# A nanobody against a Vibrio Hpt domain

An aspartate on one of the target's helices stands out at this site, touched by five side chains of the starting nanobody. The target is an Hpt domain-containing protein from Vibrio, possibly just one domain of it.

Target sequence: PADMQHHMATVYLETMTEDLEALKAHLHEPKHLLQTVHKIKGGLAQIGLERIHQSALLTEQLGRSDSPLYQTALERLITDLELSVNDVHHWVTQHT

Starting nanobody: QVQLVESGGGVVQTGDSLMLSCTVSGHISILRSVGWFRQTPRKQREFVAAIRIISDRTIYGNSVKGRFTVSRDNAKNMVYLRMNSLKPEDTAVYFCAVLRYLLDDIDPAAQADYWGQGTQVTVSS

The predicted pose of the binder on its target:
Amino acid sequence: PADMQHHMATVYLETMTEDLEALKAHLHEPKHLLQTVHKIKGGLAQIGLERIHQSALLTEQLGRSDSPLYQTALERLITDLELSVNDVHHWVTQHT
Amino acid sequence: QVQLVESGGGVVQTGDSLMLSCTVSGHISILRSVGWFRQTPRKQREFVAAIRIISDRTIYGNSVKGRFTVSRDNAKNMVYLRMNSLKPEDTAVYFCAVLRYLLDDIDPAAQADYWGQGTQVTVSS
Repeated sequence: PADMQHHMATVYLETMTEDLEALKAHLHEPKHLLQTVHKIKGGLAQIGLERIHQSALLTEQLGRSDSPLYQTALERLITDLELSVNDVHHWVTQHT
Repeated sequence: QVQLVESGGGVVQTGDSLMLSCTVSGHISILRSVGWFRQTPRKQREFVAAIRIISDRTIYGNSVKGRFTVSRDNAKNMVYLRMNSLKPEDTAVYFCAVLRYLLDDIDPAAQADYWGQGTQVTVSS
């Protein structure tokens, strides 16, 4: 319940903030981000952010196939992650 | 499990205001959103408004932006839709729904996991 939700929110915030910064820092070298995208995908599946998980899945597929759409998918994933991280951060600060 | 019950529908005049309520019972994740949709007999179900539980950030459909407000009362597990400046075109059955985490560019109706039974709103001229 409430204690578990706070713990899960805190863990998400800590781990996803790091991964998000890695995406942003290396966006111009996207071939090096496949492991990061894979990690993000796994974390999203566990917390129930299904729509962003689907975005991460697509992004990973595009990167592995060397698609010209990979860069755009990464940018969309970053945007989606920023929204969720901002929301979770807000929630944690309201429930401290 | 999760149940939604809408209330507050009725018959009103053009220009009137009306507030709908949605009672959400059962446990839902803070990562969910609650949304309002409306259905007329000859059109597809239309997204009206939604609120993200985690942040209280709101999203509005273009046809209602500026006239409708969605809000919630965390303590009562209630979500509200205040409808101002009602027009005959707002006549519909209004549904609340529990949604997955909403993004700004994805069809909200496709993200609904649970629906209420609906409440009729009729706006006469």

Every structure and every effect on binding here is computed, not measured. Residues are numbered sequentially along each chain, not by an antibody scheme.

That aspartate is the target's Asp87, met by the binder's Arg52, Ile54, Ser55, Arg57 and Tyr101. The binder's CDR1 loop lies against the target's Trp91 and Leu49, and CDR3 reaches the target's Arg51. Each variant mutates the running best and is compared with it.

## Around the target's Asp87

Q: What happens when CDR3 changes tyrosine 101 to phenylalanine and isoleucine 106 to methionine?

A: The variant ranks far lower, with no reliable pose. Tyr101 hydrogen-bonds to the target's Asp87 and the backbone of Leu83 and Ser84, while Ile106 rests on the target's Arg51. Losing the tyrosine hydroxyl is a plausible cause, though neither mutation is isolated.

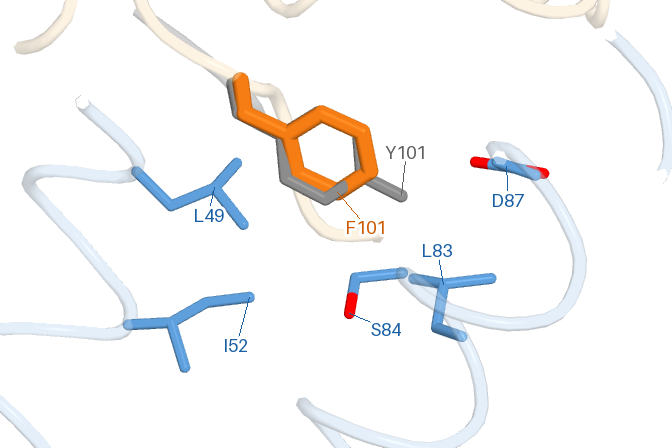
Tyrosine 101 to phenylalanine near the target's Leu83, Ser84 and Asp87, with the old side chain gray, the new one orange and target residues blue. Throughout, dashed lines are the polar contacts of just the one model drawn; the text counts only contacts that most of the models share.

Q: What about arginine 57 to histidine in CDR2, with leucine 102 to tyrosine in CDR3?

A: Predicted binding is far worse, and the placement is uncertain. Arg57 forms a salt bridge with the target's Asp87, which a shorter, mostly neutral histidine is unlikely to keep. Leu102 only grazes the target's Leu83, but a bulkier ring could also interfere.

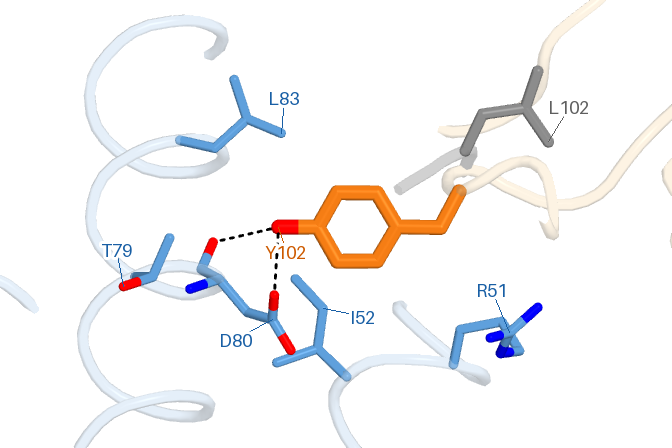
Leucine 102 to tyrosine near the target's Thr79, Asp80 and Leu83.

Q: How does serine 55 to glutamate fare in CDR2?

A: It comes out far behind in the prediction, without a dependable pose. Ser55 hydrogen-bonds to the target's Asp87, so glutamate probably replaces that bond with repulsion between two acids.

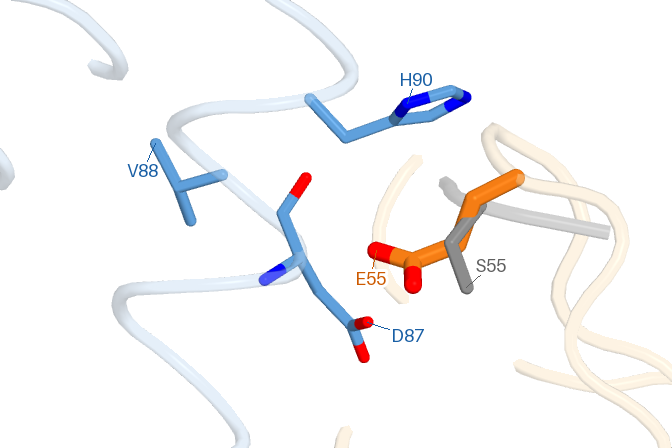
Serine 55 to glutamate, overlaid on the earlier pose, near the target's Asp87 and His90.

## CDR1 and CDR2

Q: Does isoleucine 30 to leucine in CDR1 matter?

A: The ranking is about level, so the starting design stays. Leucine keeps isoleucine's contact with the target's Trp91 but loses Gln5. Elsewhere, the binder's Arg57 and Gln111 gain hydrogen bonds to the target's Asn86 and Arg51, respectively.

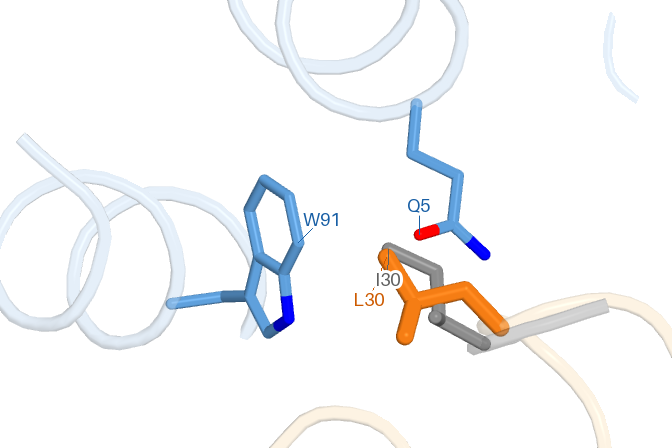
Isoleucine 30 to leucine near the target's Gln5 and Trp91.

Q: What follows from arginine 32 to tyrosine in CDR1, with serine 55 to threonine?

A: This is a far poorer predicted binder, with no convincing pose. Arg32 has no steady target contact to lose. Threonine keeps a hydroxyl, but its extra methyl may disturb serine's bond to the target's Asp87. Either mutation could be responsible.

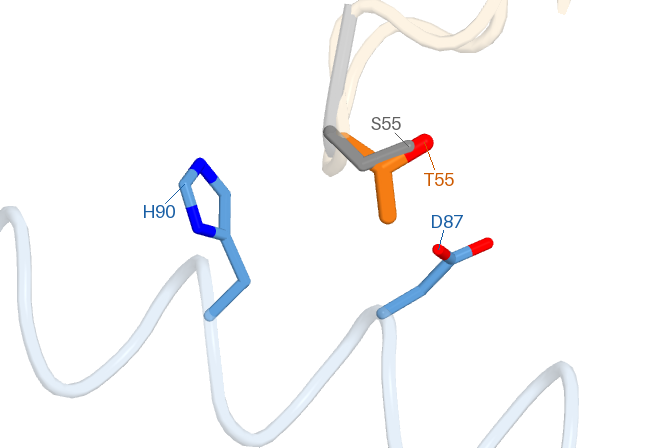
Serine 55 to threonine, overlaid on the earlier pose, near the target's Asp87 and His90.

## CDR3 and the target's Arg51

Q: What does isoleucine 106 to lysine do alone?

A: It ranks higher and becomes the running best. Isoleucine lies against the target's Arg51, whereas lysine makes no lasting target contact. The binder's Asp105 switches its salt bridge from the target's Arg76 to Arg51, which the binder's Arg100 now also touches. The benefit seems indirect, perhaps because the loop resettles with lysine facing solvent.

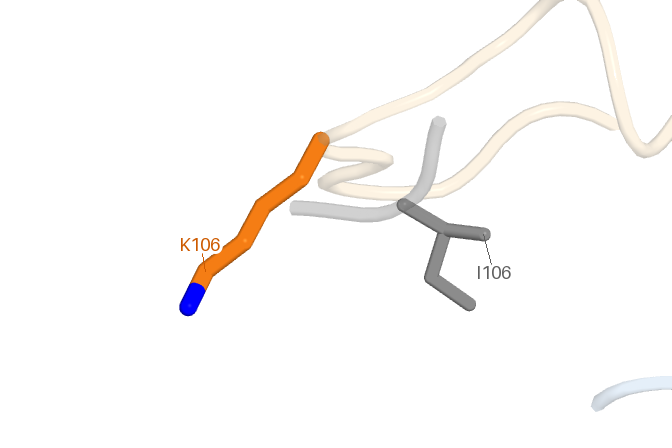
Isoleucine 106 to lysine, with the old binder overlaid on the new pose and no target residue close enough to draw.

Q: And arginine 100 to lysine with alanine 110 to glutamate?

A: The prediction hardly moves, and neither is kept. Lysine leans on the target's Arg51 as arginine does, and position 110 makes no steady contact either way. A new salt bridge from the binder's Asp104 to the target's Arg76 brings no net gain.

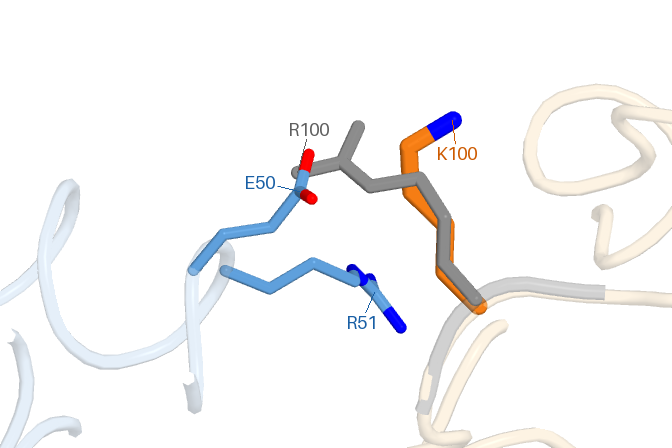
Arginine 100 to lysine near the target's Glu50 and Arg51.

## The target's Trp91, Asp87 and Ile52

Q: Suppose isoleucine 30 to phenylalanine accompanies arginine 100 to lysine?

A: The pair comes out ahead in the prediction, and both are carried forward. Position 30 still touches the target's Gln5 and Trp91, and position 100 the target's Arg51. A flat ring may cover tryptophan better, though neither mutation is tested alone.

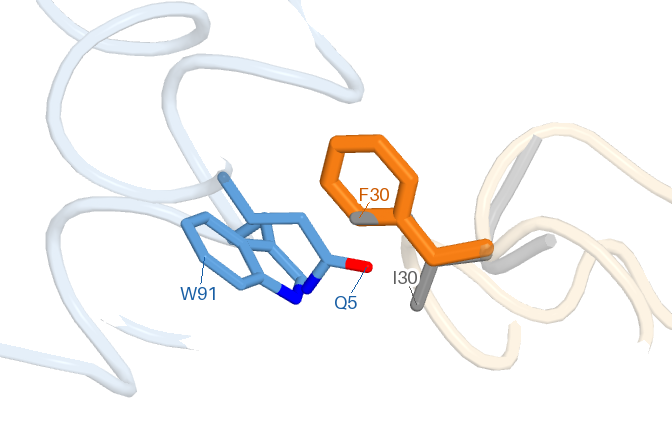
Isoleucine 30 to phenylalanine near the target's Gln5 and Trp91.

Q: What does serine 55 to threonine do by itself?

A: It is predicted to bind far worse. Threonine touches the target's Asp87 but loses serine's hydrogen bond. The binder's Arg52 also leaves the target's Leu83, and its Arg57 releases the target's Asn86, suggesting that the added methyl unsettles CDR2 in this setting.

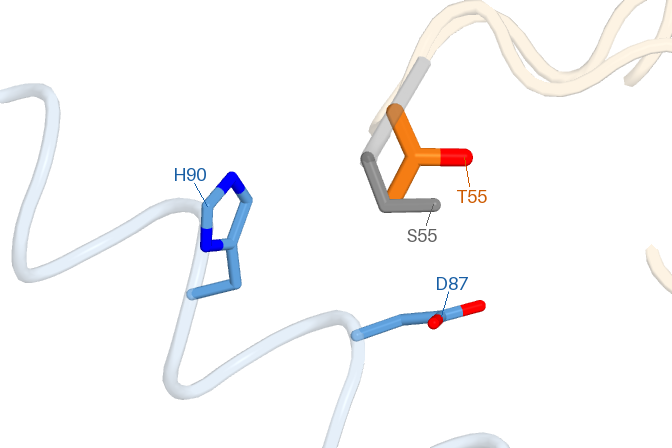
Serine 55 to threonine near the target's Asp87 and His90.

Q: How do phenylalanine 30 to tyrosine and leucine 103 to isoleucine fare?

A: They rank far lower and yield no trustworthy pose. Tyrosine adds a polar hydroxyl to the ring beside the target's Trp91. Leu103 in CDR3 nestles against the target's Arg51, Ile52 and Asp80, where branching nearer the backbone might fit badly. Their effects cannot be separated.

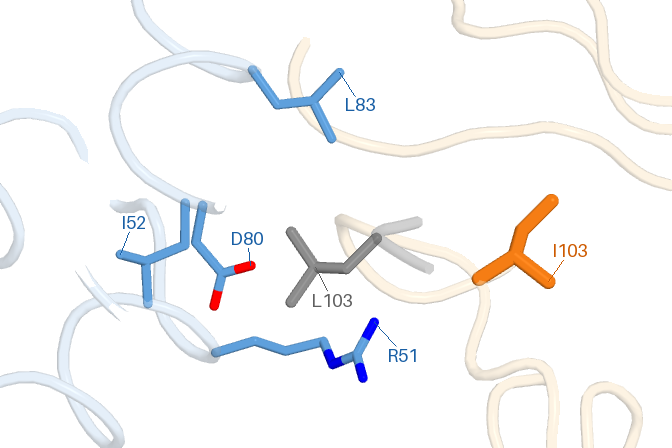
Leucine 103 to isoleucine, overlaid on the earlier pose, near the target's Arg51, Ile52 and Asp80.

Q: What if phenylalanine 30 to tyrosine comes with leucine 31 to phenylalanine?

A: The variant falls far behind in the prediction, its pose unresolved. Leu31 sits against the target's Gly48 and Leu49 loop, which may lack room for a ring. Tyr30 is shared with the previous variant, making it a suspect without proving it the cause.

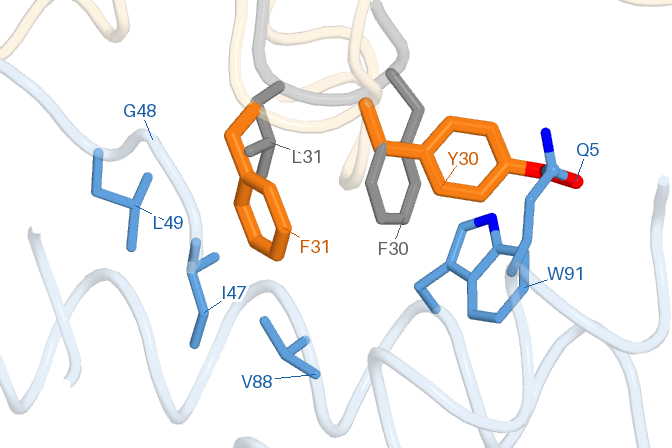
Phenylalanine 30 to tyrosine and leucine 31 to phenylalanine near the target's Gly48, Leu49 and Trp91.

## Polar contacts at the target's Arg51 and Asp87

Q: What comes of lysine 100 to arginine with glutamine 111 to methionine in CDR3?

A: The result is a far poorer predicted binder. Arginine only brushes the target's Arg51, where lysine rests against it. Methionine keeps glutamine's contact with that same residue but loses the hydrogen bond. Both losses may contribute.

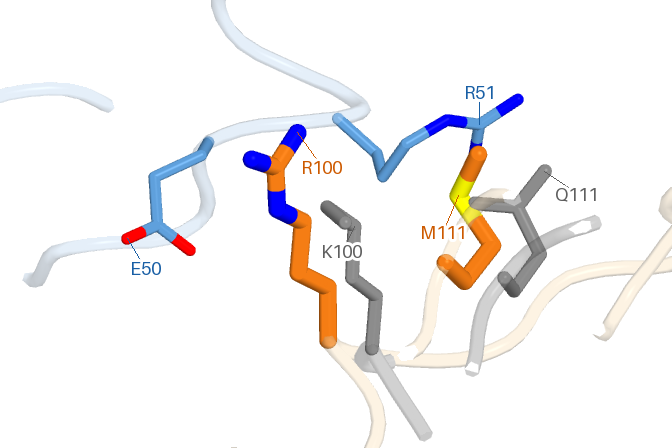
Lysine 100 to arginine and glutamine 111 to methionine near the target's Glu50 and Arg51.

Q: How about aspartate 105 to arginine?

A: It ranks far lower. The salt bridge to the target's Arg51 disappears, and the new arginine finds no steady partner, as expected if like charges repel. Farther away, the binder's Arg52 loses its bridge to the target's Asp87.

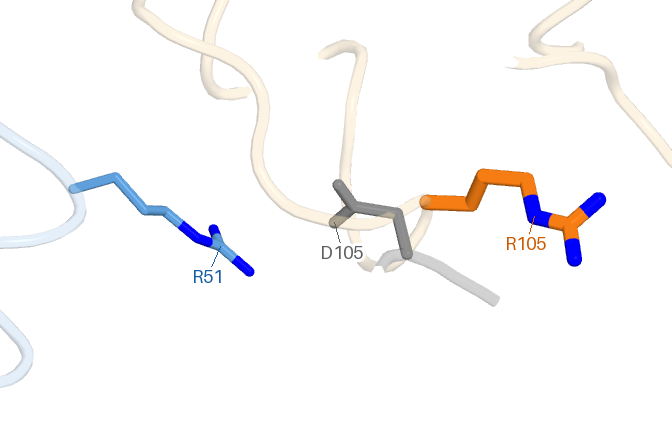
Aspartate 105 to arginine near the target's Arg51.

Q: What happens when arginine 52 to lysine joins serine 55 to threonine in CDR2?

A: The variant is predicted to bind better and becomes the running best. Lysine keeps the salt bridge to the target's Asp87 while giving up contact with Leu83. Threonine again lacks serine's hydrogen bond, but now touches the target's His90 too. The binder's Asp104 also bridges to the target's Arg76. Since threonine alone ranks far lower, the slimmer lysine may make room for it; lysine alone is untested.

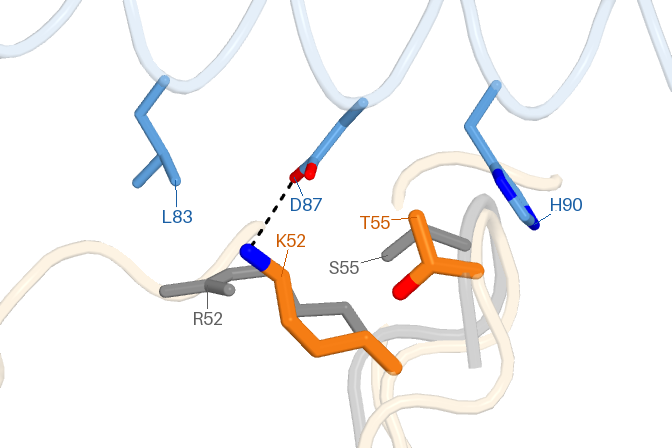
Arginine 52 to lysine and serine 55 to threonine near the target's Leu83, Asp87 and His90.

## CDR1 and CDR3

Q: What about phenylalanine 30 to alanine with leucine 103 to methionine?

A: Predicted binding is far worse, and no credible pose emerges. Alanine removes the ring against the target's Gln5 and Trp91, while flexible methionine may fill leucine's place beside the target's Ile52 less snugly. Neither effect is isolated.

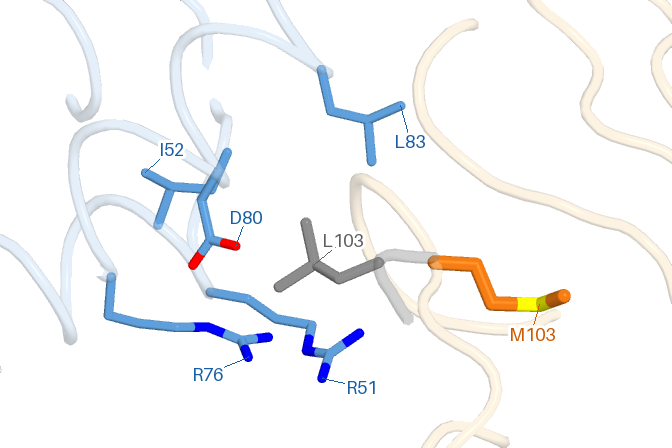
Leucine 103 to methionine, overlaid on the earlier pose, near the target's Arg51, Ile52 and Asp80.

Q: What does glutamine 111 to methionine do on its own?

A: It ranks lower. Methionine still touches the target's Arg51 but loses glutamine's hydrogen bond, and the binder's Asp104 loses its bridge to the target's Arg76. Contact alone seems a poor substitute for a polar partner here.

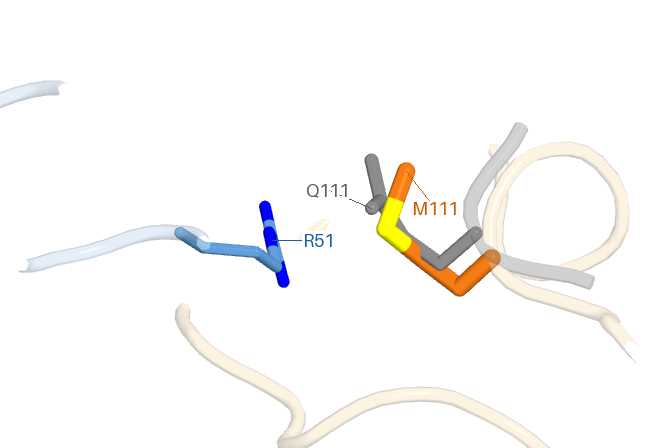
Glutamine 111 to methionine near the target's Arg51.

## The whole interface

The best design carries Phe30, Lys52, Thr55, Lys100 and Lys106. It ranks far higher than the start, with a confidently predicted interface.

Final nanobody: QVQLVESGGGVVQTGDSLMLSCTVSGHISFLRSVGWFRQTPRKQREFVAAIKIITDRTIYGNSVKGRFTVSRDNAKNMVYLRMNSLKPEDTAVYFCAVLKYLLDDKDPAAQADYWGQGTQVTVSS

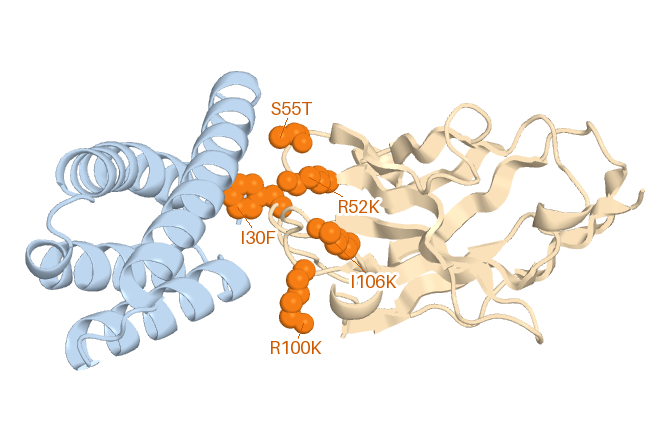
The final complex, with the target pale blue, the binder pale orange and side chains that differ from the start as orange spheres.

Around the target's Asp87, the predictions favor a positive charge at binder position 52 and the hydrogen-bonding Tyr101, with Thr55 favored only alongside Lys52. Beside the target's Arg51, they favor acidic Asp105 and polar Gln111, with Lys100 touching it, Lys106 standing clear and Asp104 reaching the target's Arg76.

The preferred designs also keep hydrophobic contacts: the binder's Phe30 and Ile54 on the target's Trp91, Leu31 on the target's Leu49 loop, and Leu103 against the target's Ile52. The predictions argue against an acid at binder position 55, a positive charge at 105 and methionine at 111. Changes at 31, 57, 101 and 103 also call for caution, though each is seen only in a pair.